# Exploring antibody substitutions against the XerC core-binding domain

The target was the core-binding domain of the tyrosine recombinase XerC from Shewanella sp.

Target sequence: PQCQSYLQQFETYMQSERQLSAHTVRNYMYELQRGSELLPEGVDLLNVGREHWQQVLAKLHRKGLSPRSLSLWLSAIKQWGEFLL

Starting antibody Fv: VH: QVQLVQSGAEVKKPGSSVKVSCKASGYTFDNDLISWVRQAPGQGLEWIGGIIPLFDVANYNAKFQGRVTITVDKSTTTAYMELSSLRSEDTAVYFCARLRLDYDPHGFDVWGQGTTVTVSS VL: DIQMTQSPSSLSASVGDRVTITCKASQSISGELAWYQQKPGKAPKFLIYADNKRASGVPDRFSGSGSGTDFTLTISSLQPEDFATYFCQQVYSARFTFGQGTKLEIK

The two are predicted to dock like this:
């Protein structure tokens, strides 16, 4: 619930403050949310750390996620981290 | 100026292990995917596995799972591939290659020169 | 894993000929196919990406076409330096697979 509010703020941040295209924003939102579904129990986007992202990436990579999706996902989590600062 | 430079040729006995290095020069490891691909004499290209150095996350071709370990040393910008329990059919040229993940990725744009590994009695 | 099947395995052609090499994927990979050129004793060279786009420095006689599961590399007028082995590769999955290769020889 609190994470959902921050996701809306993140979307606005990317659109307004970072002036990313609608297409880029949509892709980053999709990939961030897809990856968040693989977070360990007790971890959400507000308390996620580097070790949790490594676990998610390992799962995505083992599933054979495309290089394009991996690139977008890495960019999305970088933007997310910058947004929370 | 971007190069992947690999370690030299190896002659190994069956049952032993080999560790091949791949040093990146002209850049540091960023959002890259570093893969290992081998080619047996007169044969095609076979993907062994790859690693995302930023997070130290590796994935492997199922054929090699359990016999291969891919690692990186970010301080020396060097990737490694170690293949154990060698057999004669592992005789091949082993290449490292990179795929960039920091913009629209398209394929392996930089390749190492190859490392010949010969497994014989 | 996604299987890549190339045909023919080899072909002979003369300088100036137009040649066509095909690559079939076991599932749709549109937008995610690459081609490589390999000369004996050398590493593969990045040739075509995203099905039909030439990598930097690749002459315009090389073209890629196709979509879905069926892809084609065409060399419109063979030059002496084009005699090599050509590989297709899917980059749709990070569990990469290559076609078995097509050896292009002088007739």
């Amino acid at each position: 619930p609190q994470c959902q509010s921050y996701l809306q703020q993140f979307e606005t941040y990317m659109q307004s403050e970072r002036q990313l295209s609608a297409h880029t924003v949509r892709n980053y939102m999709y990939e961030l949310q897809r990856g968040s579904e693989l977070l360990p129990e007790g971890v959400d986007l507000l308390n996620v750390g580097r070790e949790h992202w490594q676990q998610v990436l390992a799962k995505l990579h083992r599933k054979g996620l495309s290089p394009r999706s991996l690139s977008l996902w890495l960019s999305a989590i970088k933007q997310w981290g910058e947004f929370l600062l | 100026q971007v190069q992947l430079v690999q370690s030299g040729a190896e002659v190994k006995k069956p049952g032993s292990s080999v560790k091949v290095s791949c040093k990146a020069s002209g850049y540091t490891f960023d959002n890259d995917l570093i893969s290992w691909v081998r080619q047996a004499p007169g044969q095609g290209l076979e993907w062994i596995g790859g690693i995302i150095p930023l997070f130290d996350v590796a994935n492997y071709n199922a054929k090699f799972q359990g016999r291969v370990t891919i690692t990186v040393d970010k301080s020396t910008t060097t990737a490694y591939m170690e293949l154990s329990s060698l057999r004669s059919e592992d005789t091949a040229v082993y290449f490292c290659a990179r795929l960039r993940l920091d913009y629209d990725p398209h394929g392996f744009d930089v390749w190492g020169q190859g490392t010949t590994v010969t497994v014989s009695s | 894993d996604i299987q890549m099947t190339q045909s023919p395995s080899s072909l002979s052609a003369s300088v100036g000929d137009r040649v066509t090499i095909t690559c079939k994927a076991s599932q749709s990979i549109s937008g995610e196919l690459a081609w490589y050129q390999q000369k004996p004793g050398k590493a593969p060279k990045f040739l075509i990406y995203a099905d039909n786009k030439r990598a930097s420095g690749v002459p315009d006689r090389f073209s890629g076409s196709g979509s879905g599961t069926d892809f084609t590399l065409t060399i419109s007028s063979l030059q002496p330096e084009d005699f090599a082995t050509y590989f297709c590769q899917q980059v749709y999955s990070a569990r990469f697979t290559f076609g078995q290769g097509t050896k292009l020889e002088i007739k």

All structures and binding outcomes here were predicted from computed models of the complex, not measured.

## Candidate 1

The first substitutions were H:V57→M, H:L101→Y and L:F96→V (H: and L: mark the antibody's heavy and light chains, unprefixed residues are the target's, and each chain is numbered sequentially). H:V57 had touched L57, A58 and H61, H:L101 had touched P67, S71 and L74, and L:F96 had rested on P67.

Predicted affinity fell sharply, and the starting antibody remained the working design. No reliable binding geometry emerged to explain the loss.

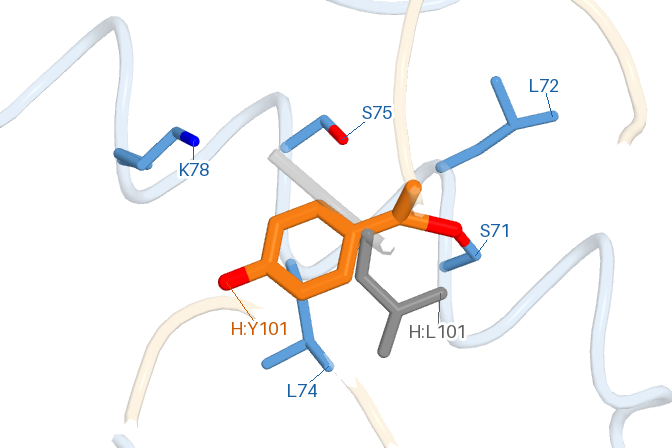
H:L101→Y near S71, L74 and K78, with the old binder overlaid on the new pose, the old side chain gray, the new orange and target residues blue. Dashes in these pictures mark polar contacts in a single prediction; the text counts only contacts that most of the models share.

## Candidate 2

H:N31→D altered a residue with no stable target contact, and L:A94→S one whose backbone hydrogen-bonded to that of G64. Predicted affinity rose, and both entered the working design.

H:D31 formed a salt bridge with K78, while L:S94 kept the G64 bond and added hydrogen bonds to the L65 backbone. Either polar addition could have supplied the gain.

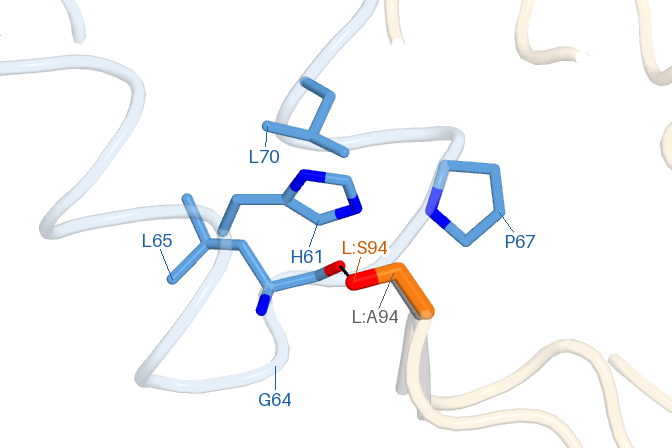
L:A94→S beside G64, L65 and P67.

## Candidate 3

Next came H:D56→S and H:L101→F. The aspartate had grazed Q54, and the leucine had lain against P67, S71 and L74. Predicted binding was weaker, so neither was kept.

H:S56 made no lasting contact. H:F101 additionally reached L70, but H:F55 lost W53, suggesting that the larger ring may have disturbed nearby packing.

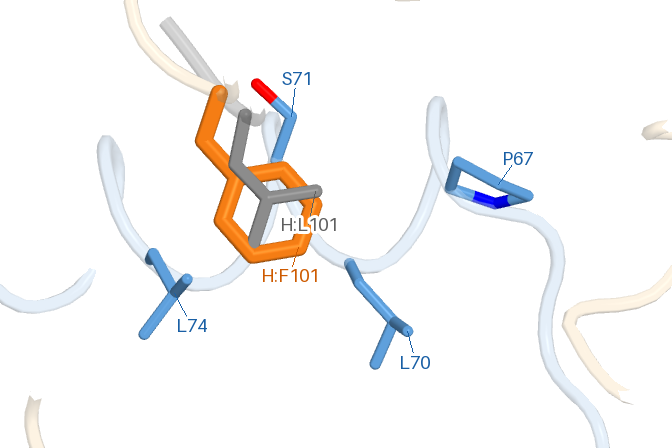
H:L101→F among P67, L70, S71 and L74.

## Candidate 4

This candidate combined H:L101→I, at the contact with P67, S71 and L74, with L:S94→E and L:R95→Q, whose original residues held the target's G64–L65 loop. Predicted affinity decreased greatly, and the set was discarded.

The modeled complex was too uncertain to assign contacts or single out a cause.

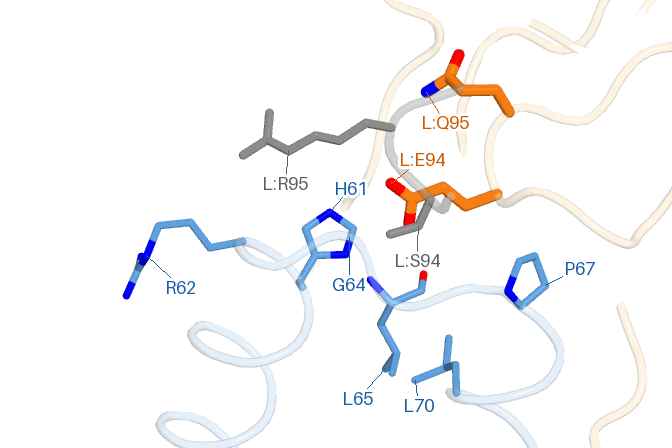
L:S94→E and L:R95→Q near H61, G64 and L65.

## Candidate 5

H:L54→E accompanied L:L33→V and L:V91→T. H:L54 had hydrogen-bonded to R50 through its backbone, L:V91 had brushed S66 and P67, and L:L33 had no regular target partner. Predicted affinity was slightly higher, and all three were carried forward.

Those contacts persisted, although H:F55 lost W53. Glutamate might complement the positive charges of R50 and K78, but the contacts did not explain the small gain.

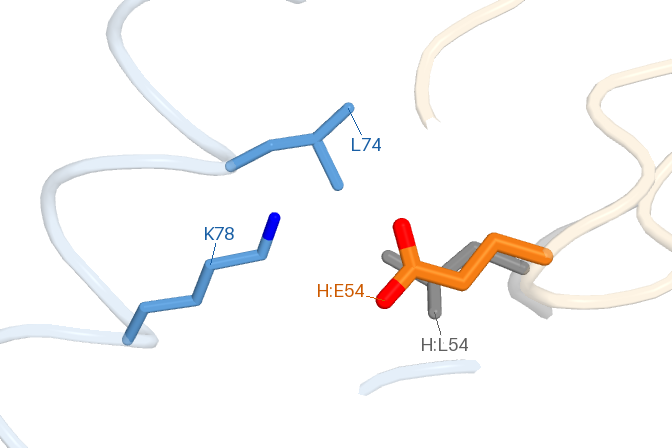
H:L54→E shown with L74 and K78.

## Candidate 6

Two reversions followed: H:E54→L, at the backbone bond to R50, and L:S94→A, at the bonds to G64 and L65. Predicted affinity was essentially unchanged, and the working design stood.

H:L54 still bonded to R50, L:A94 kept only a backbone bond to L65, and H:F55 regained W53. Backbone bonds need no particular side chain, which may explain the tolerance.

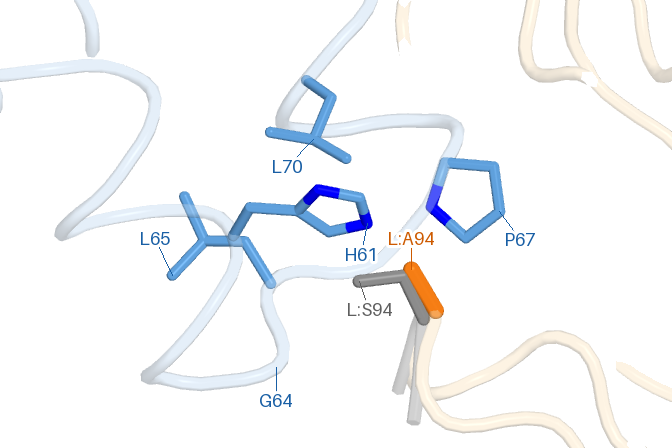
L:S94→A beside G64, L65 and P67.

## Candidate 7

H:V57→I enlarged a residue lying on L57 and A58, while L:S94→I replaced the serine bonded to G64 and L65. The pair was predicted to weaken binding severely and was dropped.

H:I57 touched W53, Q54 and L57, and L:I94 pressed against H61, L65, P67 and L70. H:I52 shifted from L57 and H61 to L70 and L74, and the H:D31–K78 salt bridge broke. The added bulk seemed to displace the antibody.

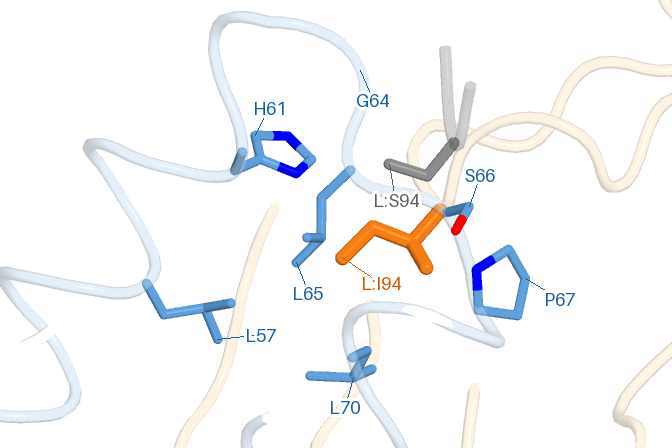
L:S94→I among H61, L65, P67 and L70.

## Candidate 8

H:G50→E, H:N59→Y and L:R95→D were tried together. H:G50 had skimmed H61, H:N59 had packed against H61 and bonded to its backbone, and L:R95 had leaned on G64. Predicted binding was far weaker, and none was retained.

Without a trustworthy pose, crowding of H61 by two larger side chains was only a possible explanation.

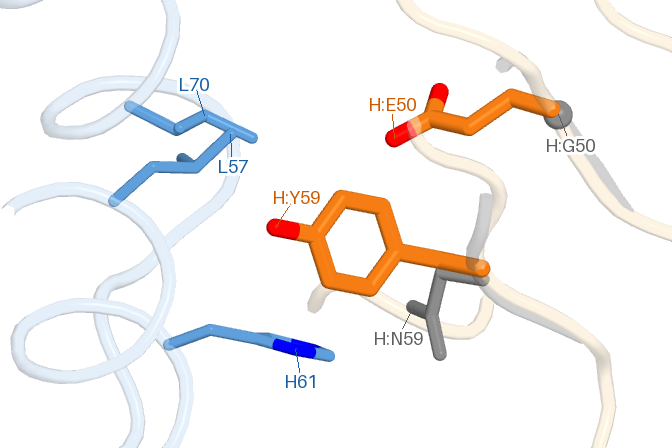
H:N59→Y and H:G50→E near L57, H61 and L70, with the old binder overlaid on the new pose.

## Candidate 9

L:Y92→K changed a residue in faint contact with G64 and S66, and L:R95→E reversed the charge beside G64. Predicted affinity fell, leaving the working design as it was.

L:K92 only grazed S66 and P67, and L:E95 found no steady partner. H:I52 again left L57 and H61, and the H:D31–K78 bridge disappeared, so light-chain changes apparently unsettled the heavy chain's fit.

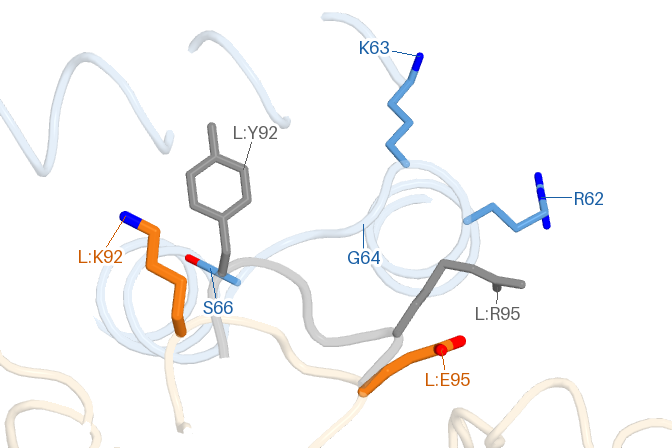
L:Y92→K and L:R95→E near R62, K63, G64 and S66.

## Candidate 10

L:S94→L and L:R95→S replaced the serine bonded to G64 and L65 and the arginine resting on G64. Predicted affinity held about level, and the pair was not adopted.

L:L94 kept a backbone bond to L65 and packed along L65, S66, P67 and L70, while L:S95 disengaged. H:D104 gained a salt bridge with R68, but H:I52 and H:N59 each lost an interaction with H61. Gains and losses plausibly canceled.

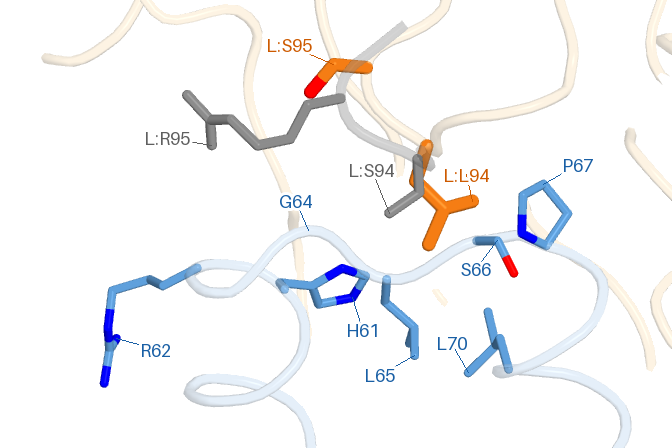
L:S94→L and L:R95→S beside G64, L65, P67 and L70.

## Candidate 11

H:F55→W was paired with H:N59→V. The phenylalanine had contacted R50, Q54, L57 and L74, and the asparagine had touched H61 and bonded to its backbone. Predicted affinity increased, and both joined the working design.

H:W55 kept the old contacts and added W53 and I77. H:V59 gave up the hydrogen bond but packed against H61 and R62, and L:R95 bonded to the R62 backbone. The broader indole ring probably filled the largely hydrophobic patch between helices better, though valine may have contributed too.

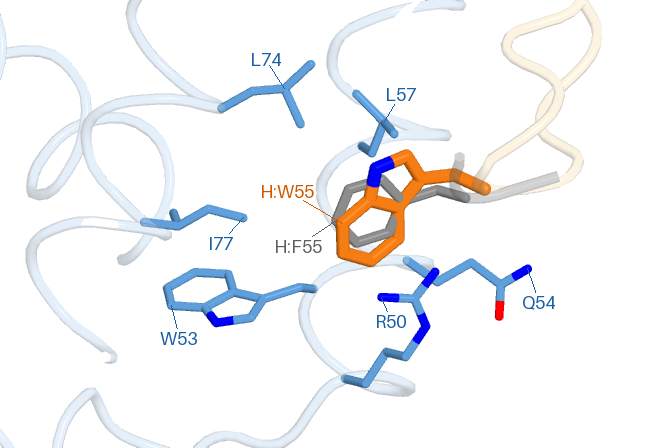
H:F55→W among R50, W53, Q54, L57, L74 and I77.

## Candidate 12

H:V57→A trimmed the contact with L57 and A58, and H:V59→N restored asparagine beside H61 and R62. Predicted affinity was lower, so both valines stayed.

H:A57 lost A58, while both new residues hydrogen-bonded with H61. H:Y103 gained bonds to H23 and R68, but H:L101 lost its S71 bond and H:P105 left P67. The new polar contacts apparently could not replace the lost packing.

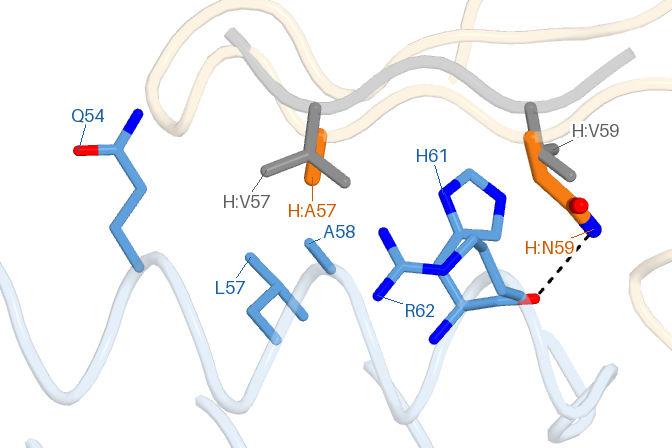
H:V57→A and H:V59→N near L57, A58, H61 and R62.

## Candidate 13

The substitutions were H:L101→Q, L:T91→V and L:S94→W. H:L101 had packed against P67 and L74, L:T91 had brushed S66 and P67, and L:S94 had bonded to G64 and L65. Predicted affinity fell steeply, and all were set aside.

H:Q101 contacted only S71. L:W94 spread over H61, S66, P67 and L70, while H:L99 and H:P105 lost P67. Removing a hydrophobic side chain and wedging a large ring against the loop could each have been costly.

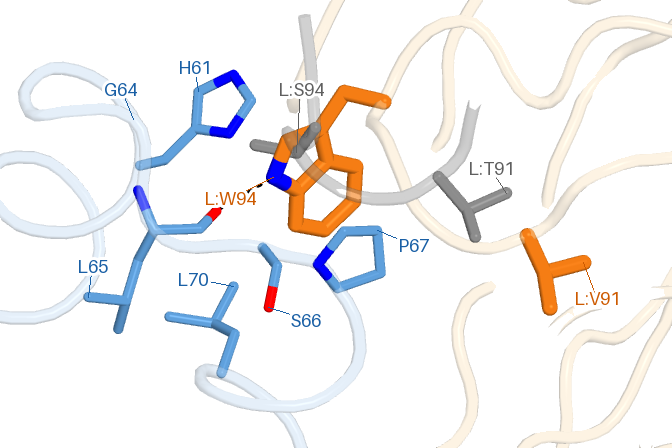
L:S94→W and L:T91→V around H61, S66, P67 and L70.

## Candidate 14

H:D31→N and L:E32→F neutralized two acidic residues. H:D31 had paired with K78 and touched L74, and L:E32 had paired with R68. Predicted binding was about as strong as before, and the working design kept both acids.

H:N31 made no stable contact, but L:F32 lay against R68, and H:Y103 bonded to H23 and R68. These contacts may have offset the missing salt bridges.

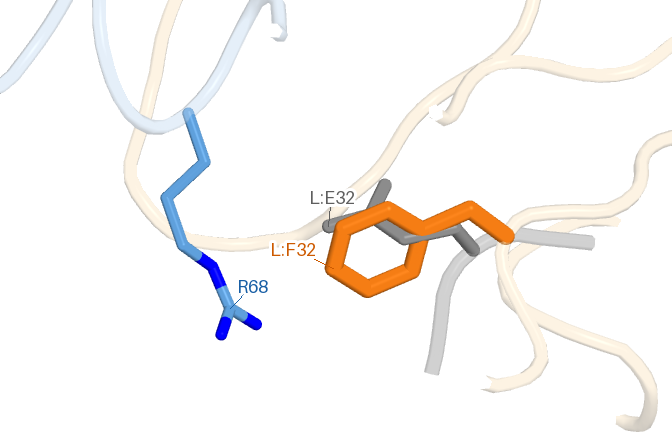
L:E32→F beside R68.

## Candidate 15

H:D30→N changed a residue without a consistent target contact, and H:V57→I revisited the position on L57 and A58. Predicted affinity scarcely moved, and neither was taken forward.

H:N30 remained unengaged, while H:I57 kept both contacts and added Q54. This tolerance pointed toward L:I94 as the problem in candidate 7, although the surrounding sequence differed.

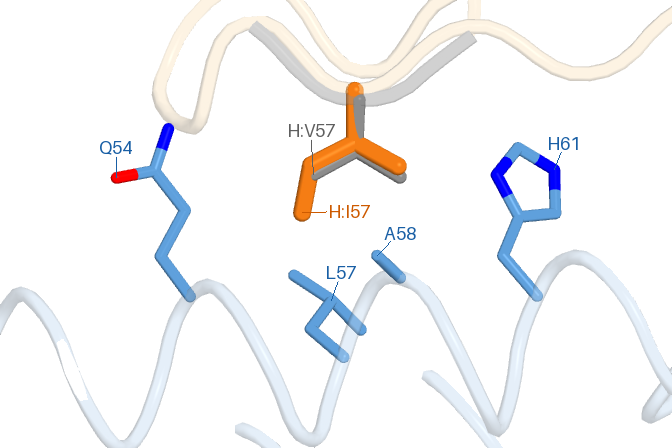
H:V57→I near Q54, L57, A58 and H61.

## Candidate 16

H:D31→N, H:W55→F and H:V59→N restored starting residues at the K78 salt bridge, the patch around W53 and L57, and the contact with H61 and R62, respectively. Together they were predicted to weaken binding and were rejected.

H:N31 only hydrogen-bonded to K78, H:F55 lost W53, and H:N59 lost R62. H:E54 switched its salt bridge from R50 to K78. Since H:D31→N had been tolerated in candidate 14, reduced packing at H:55 or H:59 seemed the likelier cause.

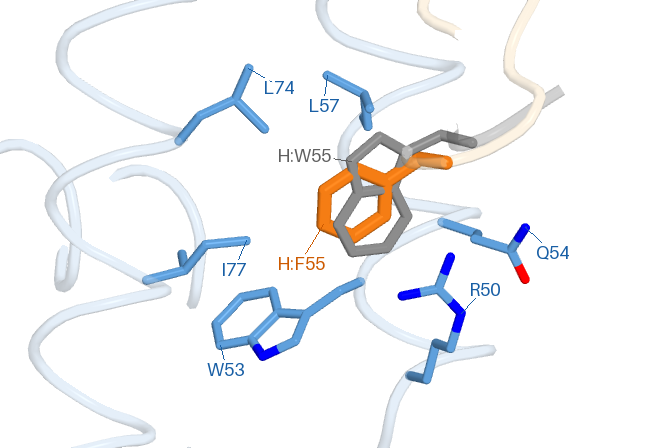
H:W55→F among R50, W53, Q54, L57, L74 and I77.

## The final design and what the predictions favored

Candidate 11 was the best overall, carrying H:N31→D, H:L54→E, H:F55→W, H:N59→V, L:L33→V, L:V91→T and L:A94→S. Its predicted affinity was far higher than the starting antibody's, and its interface was modeled with moderate confidence.

Final sequence: VH: QVQLVQSGAEVKKPGSSVKVSCKASGYTFDDDLISWVRQAPGQGLEWIGGIIPEWDVAVYNAKFQGRVTITVDKSTTTAYMELSSLRSEDTAVYFCARLRLDYDPHGFDVWGQGTTVTVSS VL: DIQMTQSPSSLSASVGDRVTITCKASQSISGEVAWYQQKPGKAPKFLIYADNKRASGVPDRFSGSGSGTDFTLTISSLQPEDFATYFCQQTYSSRFTFGQGTKLEIK

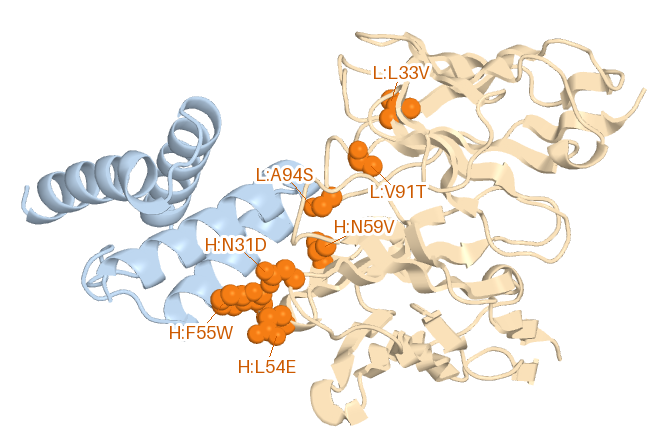
The final complex, with the target pale blue, the binder pale orange and side chains that differ from the start as orange spheres.

The predictions favored hydrophobic coverage of the target's helices: tryptophan at H:55 against W53, L57, L74 and I77, supported by H:I52, valine or isoleucine at H:57, and valine at H:59. Around P67, the best design retained H:L99, H:L101, H:P105 and L:F96. Small residues at L:94 suited backbone bonding to the G64–L65 loop, though leucine was tolerated alongside L:S95. Acids at H:31, H:54 and L:32 complemented K78, R50 and R68, respectively, but appeared replaceable.

Because substitutions always came in groups, the warnings remained inferences. The predictions disfavored candidates that replaced H:L101, put isoleucine, tryptophan or glutamate at L:94, made L:95 acidic, or swapped the valines at H:57 and H:59 for alanine and asparagine. Extra contacts were of little use when they displaced the established packing.